# Substitutions in a nanobody against phosphopantetheine adenylyltransferase

The starting design is a nanobody that sits against a helical patch and neighbouring loops of its target, phosphopantetheine adenylyltransferase from Planctomycetota. All structures and outcomes here come from computation, not measurement.

Target sequence: MEHRGEFRFLEPQDKRGGRTGRGFRARRPVSSVWEVCPGGTIRTVSNTPTKNTDIRHLAIYTGSFDPITLGHLDVLRRARSMFDEIVVAIGRNPEKAPLFVMEERAQMVRDAIAADEVEGAAVRVETYEGLTVDFARRVGACAIIRGIRNSTDLANESQLAITNRKIAGIETVFIVSGEEYAYTSSSLIRQMAALGASIEQLATFVPPVVFDSIRDKQRDPAHPLGAFSRDPLVD

Starting nanobody: QLQLVESGGGLVQAGGSLRLSCTASGSTYAMGWFRQGPGKEREFVAVIYLKIGLTYYVDSVKGRFTISRDNAKNTLYLQMNSLKSEDTAVYYCAASRNVDILTDGYWGKGTRVTVSS

Computed backbone of the complex, before any changes:
Amino acid sequence: MEHRGEFRFLEPQDKRGGRTGRGFRARRPVSSVWEVCPGGTIRTVSNTPTKNTDIRHLAIYTGSFDPITLGHLDVLRRARSMFDEIVVAIGRNPEKAPLFVMEERAQMVRDAIAADEVEGAAVRVETYEGLTVDFARRVGACAIIRGIRNSTDLANESQLAITNRKIAGIETVFIVSGEEYAYTSSSLIRQMAALGASIEQLATFVPPVVFDSIRDKQRDPAHPLGAFSRDPLVD
Amino acid sequence: QLQLVESGGGLVQAGGSLRLSCTASGSTYAMGWFRQGPGKEREFVAVIYLKIGLTYYVDSVKGRFTISRDNAKNTLYLQMNSLKSEDTAVYYCAASRNVDILTDGYWGKGTRVTVSS
């Protein structure tokens, strides 16, 4: 897996200006051991783990993102300089009723990323169910990215990171969010939305697509958002 | 279990002022006030998130009501100024040990405020 990921992979046909490997296969890496693959393809295997341009480092950035916040976007921006590809992986939080269904969350994340003109890793958005480590394996991730805002986050996230390493051998990379986002959380946003927070109050925490979506749900009397505020004491 | 005791309700003339208090029996992360007027559903009034100092008010009370906390007494206050007849309600204190006051909150029994014209 990730730890098995002392990547012993060099694809010698890959570097020749984008042409196929036909007619050019005599190239030898400077410090490599040759290995014959199934089907007769020859590749090099490094005895020492090395980083090269043929290895793609994909990480997953996991969370419920219900909704995505400016704090999440800050972590994503910081992570984009560290990996070749990032999958924003939207999972289910079984302990809470969601504010947005999975498809809504995924679309808001895509819209927020599209509006965010930041260079770096390619970013795509997926939803998943089940264990995060199983999803990480399916997409070939070398790491799980988690943001931390404070010492409480670190304590909680460290326990999960240790468990994921034991279960699946996948490492977790922690990114410290910008100080202006120390108290930003999707849970706070969901509470503010349920209490009727205005655009002005929400705009400091979420991107425009998110506060527009919250406002639409606040105005919809059939939506569960209104139900959060109606019944705390009557029954 | 977190216990909340409200006080300070009463009868007041329109334009007057009243200060509600709520004492919590333990530590809290979020505290707030809700109210239920005659024939109405319970509505949010104000909340304070203690560690971050964030306060939020429903639009109808902005500029007239102020939520505050005395940390030494573990007591939440609602200062209500320029009271109107539509402010007549039973006022409930709520508190939570996390951000989720609506789902995980503890609630007081309420204190009645009547604003006469």

Numbering runs sequentially along each chain, not by an antibody scheme. The binder's Phe34, Phe44, Val47, Tyr56 and Leu102 surround target Leu195, while its Tyr49 and Leu54 meet target Leu188. Binder Glu41 and Asp100 form salt bridges with target Arg230 and Lys96, respectively. Each variant is made from the parent, the best design so far, and compared with it.

## Ile101 to Leu and Leu102 to Trp

Problem: The backbone of binder Ile101 hydrogen-bonds to target Gln191, and binder Leu102 rests against target Gln191, Ala194, Leu195 and Phe228. What happens when they become Leu and Trp?

Solution: Predicted affinity decreases sharply, and no reliable pose emerges. This pair alone cannot show which substitution is responsible.

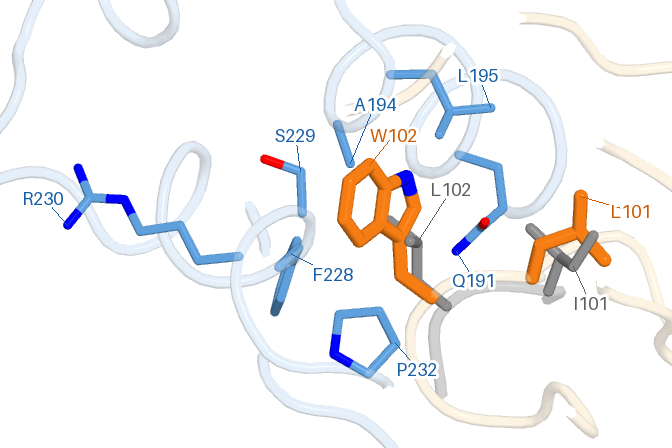
Ile101 to Leu and Leu102 to Trp are overlaid on the parent's pose near target Gln191, Leu195 and Phe228, with old side chains gray, new ones orange and target residues blue. These views use one predicted model apiece and draw its polar contacts as dashes; the description keeps to bonds found in a majority of the models.

## Leu102 to Trp

Problem: What if Trp replaces binder Leu102, beside target Leu195 and Phe228, with no other change?

Solution: Again there is a large decrease in predicted affinity, with no dependable pose. Trp alone is enough to cause it, probably because its rigid double ring is too big for the space.

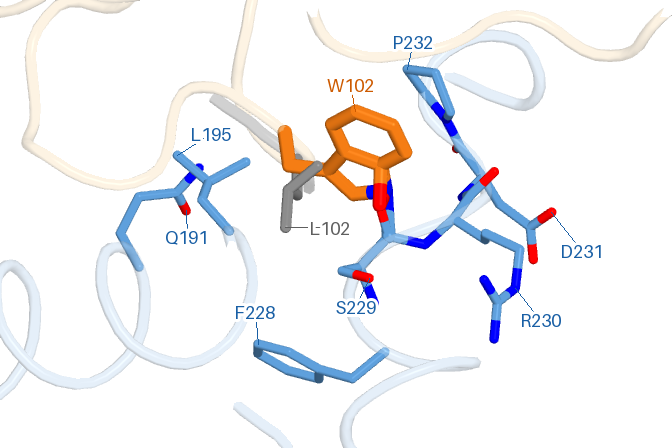
Leu102 to Trp is shown among target Gln191, Leu195 and Phe228.

## Tyr49 to Phe and Leu102 to Trp

Problem: Binder Tyr49 lies against target Leu188. How does removing its hydroxyl combine with Trp in place of Leu102?

Solution: Predicted affinity decreases steeply, and the binder's placement is uncertain. Since Trp102 does this by itself, little can be learned about Phe49.

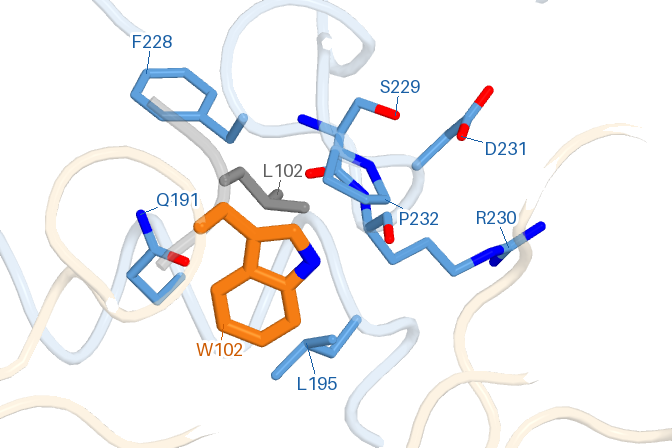
Leu102 to Trp appears with target Gln191, Leu195 and Phe228.

## Lys51 to Glu

Problem: Binder Lys51 only grazes target Tyr183. Does reversing its charge matter?

Solution: Predicted affinity is essentially unchanged, so the parent stays. Glu makes the same glancing contact, suggesting that charge here matters little.

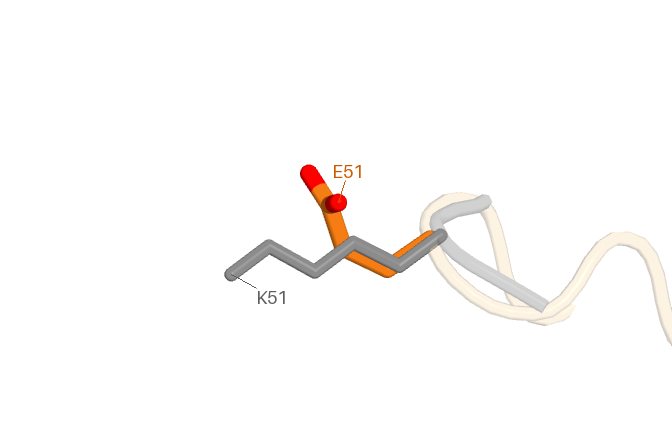
Lys51 to Glu is shown with no target residue near enough to draw.

## Leu102 to Ile

Problem: What does the isomer Ile do where binder Leu102 meets target Gln191, Ala194, Leu195 and Phe228?

Solution: Predicted affinity holds steady, and Leu is retained. Ile reaches the same residues, so the site appears to accept a medium-sized aliphatic side chain with either branching pattern.

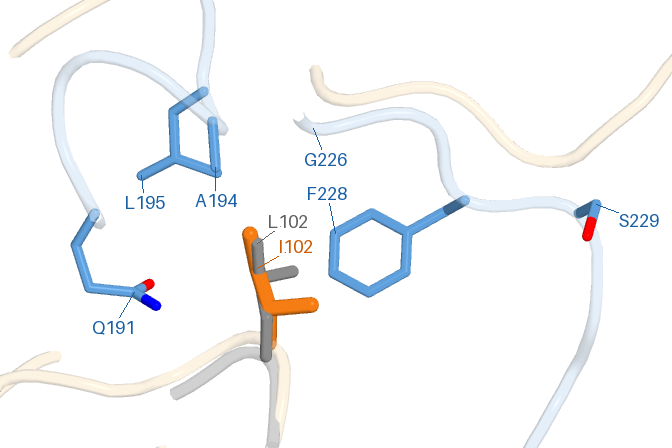
Leu102 to Ile is drawn beside target Gln191, Ala194, Leu195 and Phe228.

## Val47 to Trp

Problem: Binder Val47 touches target Leu195. What follows when the much larger Trp takes its place?

Solution: Predicted affinity decreases greatly. No trustworthy pose is found, but crowding is plausible, as several binder side chains already gather around that leucine.

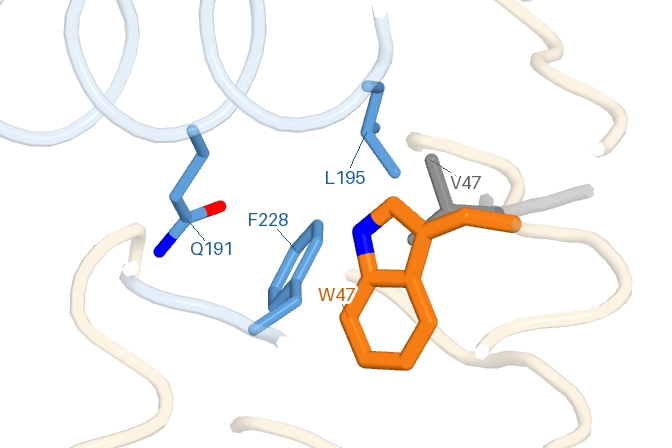
Val47 to Trp is shown near target Gln191, Leu195 and Phe228.

## Val99 to Ser

Problem: Binder Val99 leans on Ser187 in a target helix. How does a small, polar Ser fare there?

Solution: The variant's predicted affinity decreases, and its pose is unresolved. Valine's methyl groups may supply packing that a hydroxyl cannot replace, even opposite a polar residue.

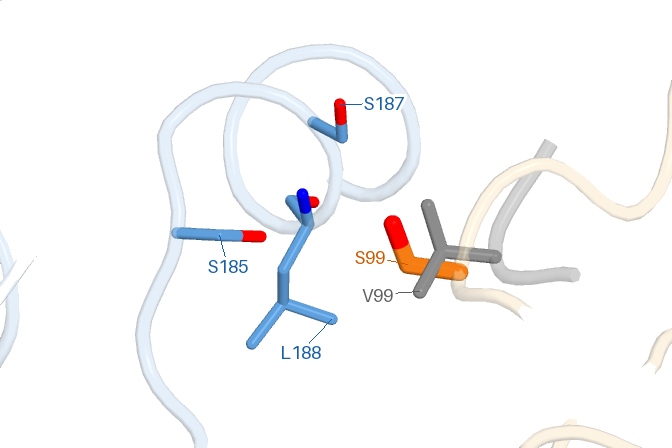
Val99 to Ser appears beside target Ser185, Ser187 and Leu188.

## Val99 to His and Leu102 to Ser

Problem: Binder Val99 contacts target Ser187, while the neighbours of binder Leu102 include target Leu195 and Phe228. What do His and Ser do in their places?

Solution: A large decrease in predicted affinity follows, without a reliable pose. Both positions trade aliphatic side chains for polar ones, which may weaken packing, but their effects cannot be separated.

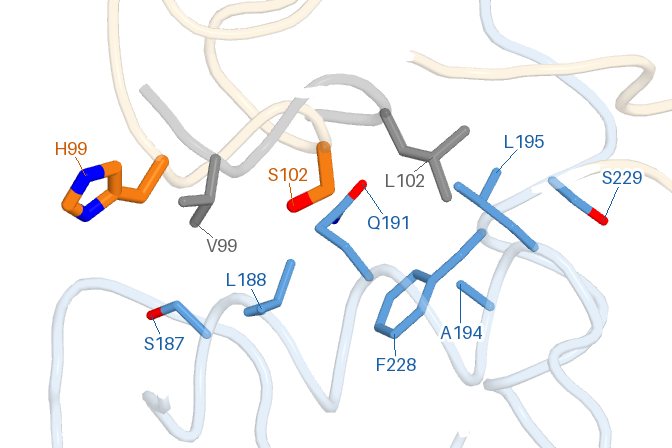
Val99 to His and Leu102 to Ser are overlaid on the parent's pose near target Ser187, Leu195 and Phe228.

## Lys51 to Phe and Leu54 to Phe

Problem: Binder Lys51 brushes target Tyr183, and binder Leu54 nestles against target Leu188 and Phe205. What if both become Phe?

Solution: Predicted affinity decreases, and the binder cannot be placed with confidence. A ring may fit poorly at the more closely packed position 54, though either substitution could be responsible.

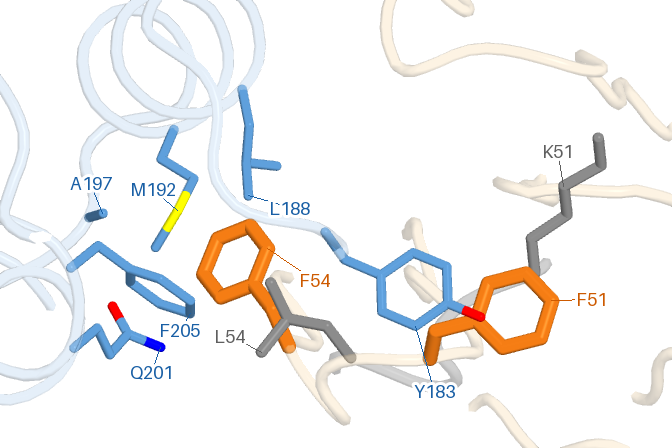
Lys51 to Phe and Leu54 to Phe are drawn with target Tyr183, Leu188 and Phe205.

## Arg97 to Lys and Thr103 to Glu

Problem: Neither Arg97 nor Thr103 of the binder keeps a lasting contact with the target. What comes of changing them to Lys and Glu?

Solution: Predicted affinity increases, and this variant becomes the parent. Neither new residue touches the target consistently, so contacts do not explain the gain. An effect on loop shape or overall charge is possible.

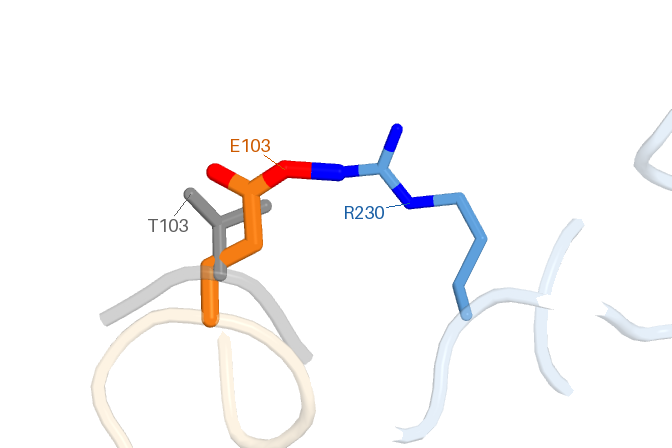
Thr103 to Glu is shown with target Arg230.

## Tyr56 to Phe

Problem: Binder Tyr56 lies against target Leu195, Ala197 and Gln201. What is the effect of removing its hydroxyl?

Solution: Predicted affinity increases greatly, and Phe56 joins Lys97 and Glu103 in the parent. The ring keeps its neighbours and adds target Met192. The pose shifts: binder Ile52 reaches target Leu188, and binder Val47 regains contact with target Leu195 as binder Phe34 loses it. This largely nonpolar patch probably prefers a ring with no hydroxyl to bury.

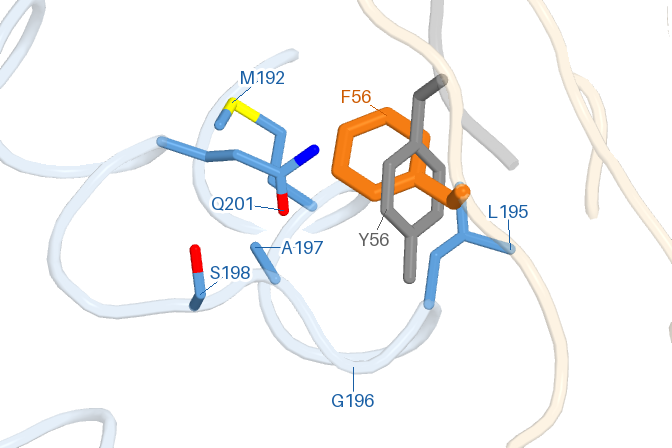
Tyr56 to Phe appears among target Met192, Leu195, Ala197 and Gln201.

## Ile101 to Thr and Leu102 to Phe

Problem: Binder Ile101 and Leu102 now both make backbone hydrogen bonds to target Gln191. Leu102 also bonds to target Ser229 and presses against Gln191, Leu195 and Phe228. How do Thr and Phe compare?

Solution: They decrease predicted affinity sharply. In a shifted pose, Thr101 has no stable contact, and Phe102 meets target Gln191 and Leu233 without those hydrogen bonds. New contacts elsewhere, including a bond from binder Tyr49 to Gln191, do not compensate. A poorly fitting ring would echo Trp102, but Thr101 may contribute.

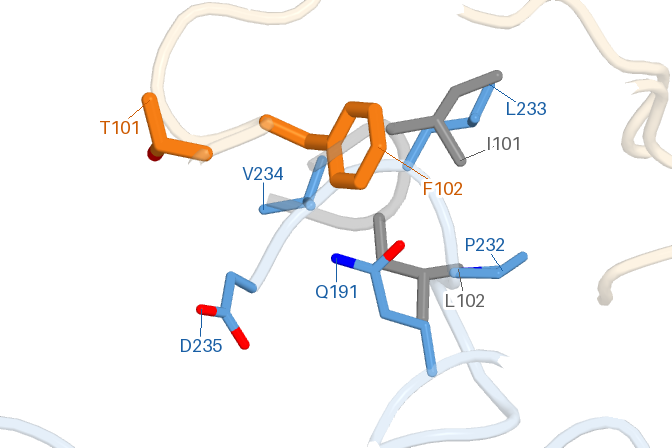
Ile101 to Thr and Leu102 to Phe are shown near target Gln191 and Leu233, with the parent overlaid on the new pose.

## Leu54 to Val and Gly105 to Met

Problem: Binder Leu54 now contacts target Met192 and Phe205, while binder Gly105 skims target Leu233. What if the first shrinks to Val and the second grows to Met?

Solution: Predicted affinity stays about level, and neither is carried forward. The pose shifts, leaving Val54 only faintly touching target Met192 and Gln201, while Met105 settles on target Phe228. Binder Asp100 gains a salt bridge to target Arg149, but binder Val47 and Ile52 lose packing. Gains and losses may cancel.

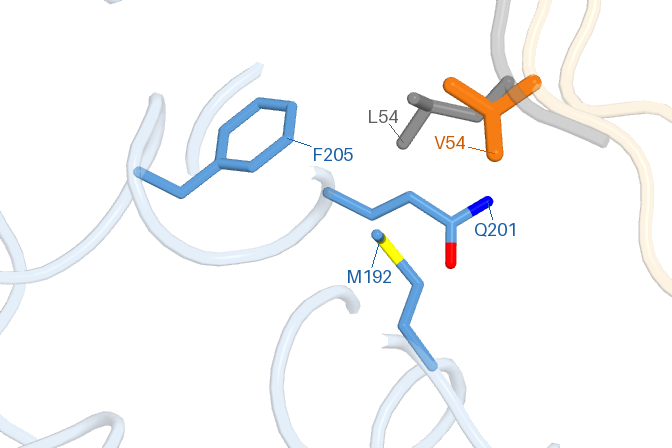
Leu54 to Val is drawn with target Met192, Gln201 and Phe205.

## Thr55 to Asn

Problem: Binder Thr55 hydrogen-bonds to target Gln201 through its backbone. Does a change to Asn make a difference?

Solution: Predicted affinity decreases. Asn55 loses the bond and scarcely reaches Gln201, while binder Phe34 replaces Val47 against target Leu195. Threonine's branched side chain may hold the backbone in position for bonding.

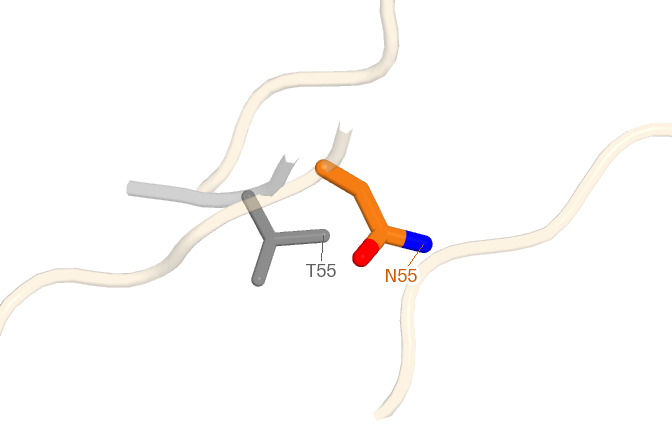
Thr55 to Asn appears with no target residue close enough to draw.

## Tyr29 to Phe

Problem: Binder Tyr29 makes only marginal contact with target Tyr183. What happens without its hydroxyl?

Solution: The result is a large decrease in predicted affinity. Phe29 still grazes Tyr183, but the pose shifts. Binder Thr55 and Leu102 lose their backbone bonds to target Gln201 and Gln191, and binder Val47 leaves target Leu195. The local contact does not explain this; the hydroxyl may support the binder's own shape.

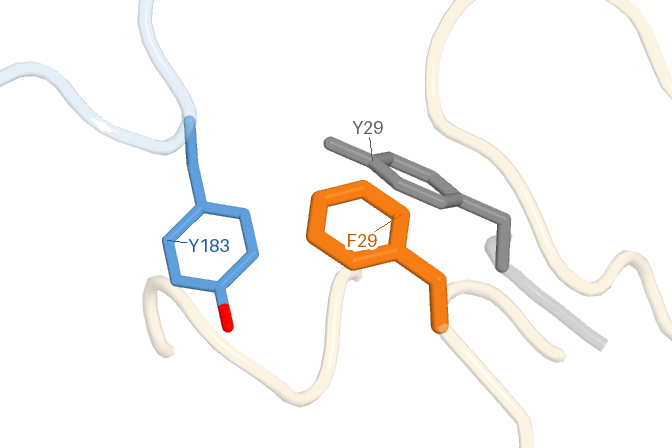
Tyr29 to Phe is shown beside target Tyr183.

## Thr55 to Tyr and Phe56 to Asp

Problem: Binder Thr55 bonds to target Gln201, and binder Phe56 covers target Met192, Leu195, Ala197 and Gln201. How do Tyr and Asp serve in their places?

Solution: Predicted affinity decreases steeply, and no convincing pose remains. Burying a charge in the ring's nonpolar site is probably costly, although Tyr55 could also matter.

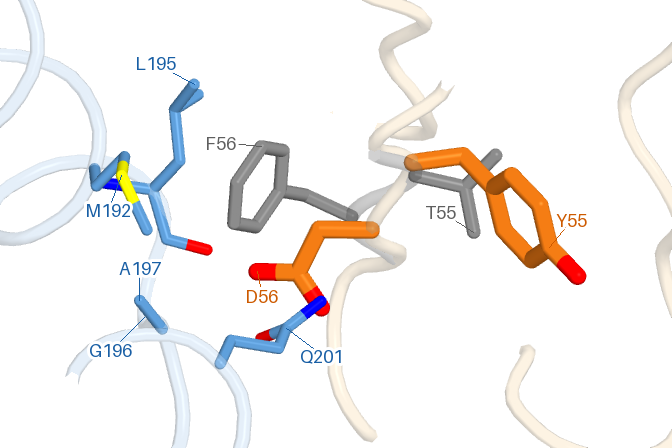
Thr55 to Tyr and Phe56 to Asp are overlaid on the parent's pose near target Met192, Leu195 and Gln201.

## Tyr29 to Pro

Problem: What if binder Tyr29, in light contact with target Tyr183, becomes Pro?

Solution: Predicted affinity decreases. Pro29 has no persistent contact, and a shifted pose separates binder Val47 from target Leu195 and binder Ile52 from Tyr183. Binder Thr55 also loses its bond to target Gln201. As with Phe29, this suggests an indirect structural role for tyrosine.

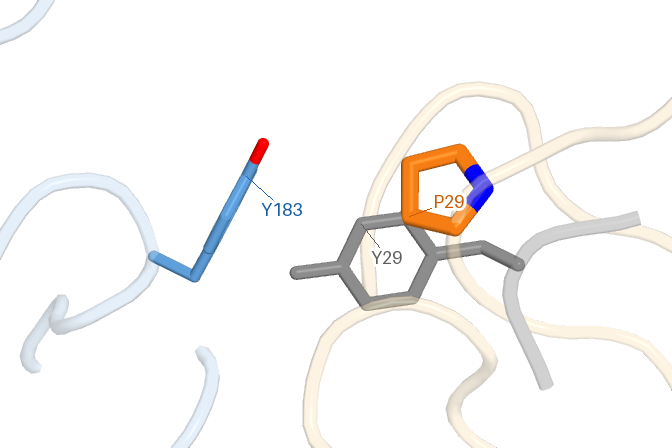
Tyr29 to Pro is drawn with target Tyr183.

## The resulting design

The best design overall carries Tyr56 to Phe, Arg97 to Lys and Thr103 to Glu. Its predicted affinity is far higher than the starting design's, and its interface is modelled with confidence.

Final nanobody: QLQLVESGGGLVQAGGSLRLSCTASGSTYAMGWFRQGPGKEREFVAVIYLKIGLTFYVDSVKGRFTISRDNAKNTLYLQMNSLKSEDTAVYYCAASKNVDILEDGYWGKGTRVTVSS

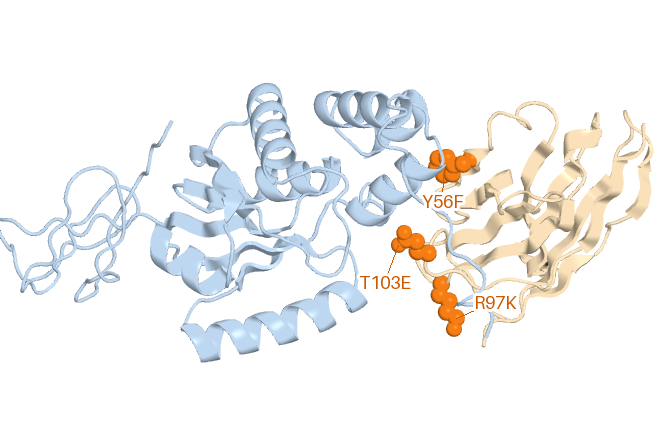
The whole complex shows the target in pale blue and the binder in pale orange, with side chains that differ from the start as orange spheres.

## What this target wants from a binder

The predictions favor close nonpolar packing over target Leu188, Met192, Leu195, Phe205 and Phe228. On the binder, that means Phe at 56, Leu or Ile at 102, and compact Val at 47 and 99, with Phe34, Phe44, Tyr49, Ile52 and Leu54 completing the surface.

They also favor keeping the backbone hydrogen bonds from binder Ile101 and Leu102 to target Gln191, and from binder Thr55 to target Gln201. Binder Tyr29 and the Lys97 and Glu103 pair are preferred despite little direct contact, while position 51 tolerates either charge.

The predictions argue against Trp at binder positions 47 or 102, Ser at 99, Asn at 55, and Phe or Pro at 29. Asp at 56 and Phe or Ser at 102 also look unfavorable, though that evidence comes only from paired substitutions.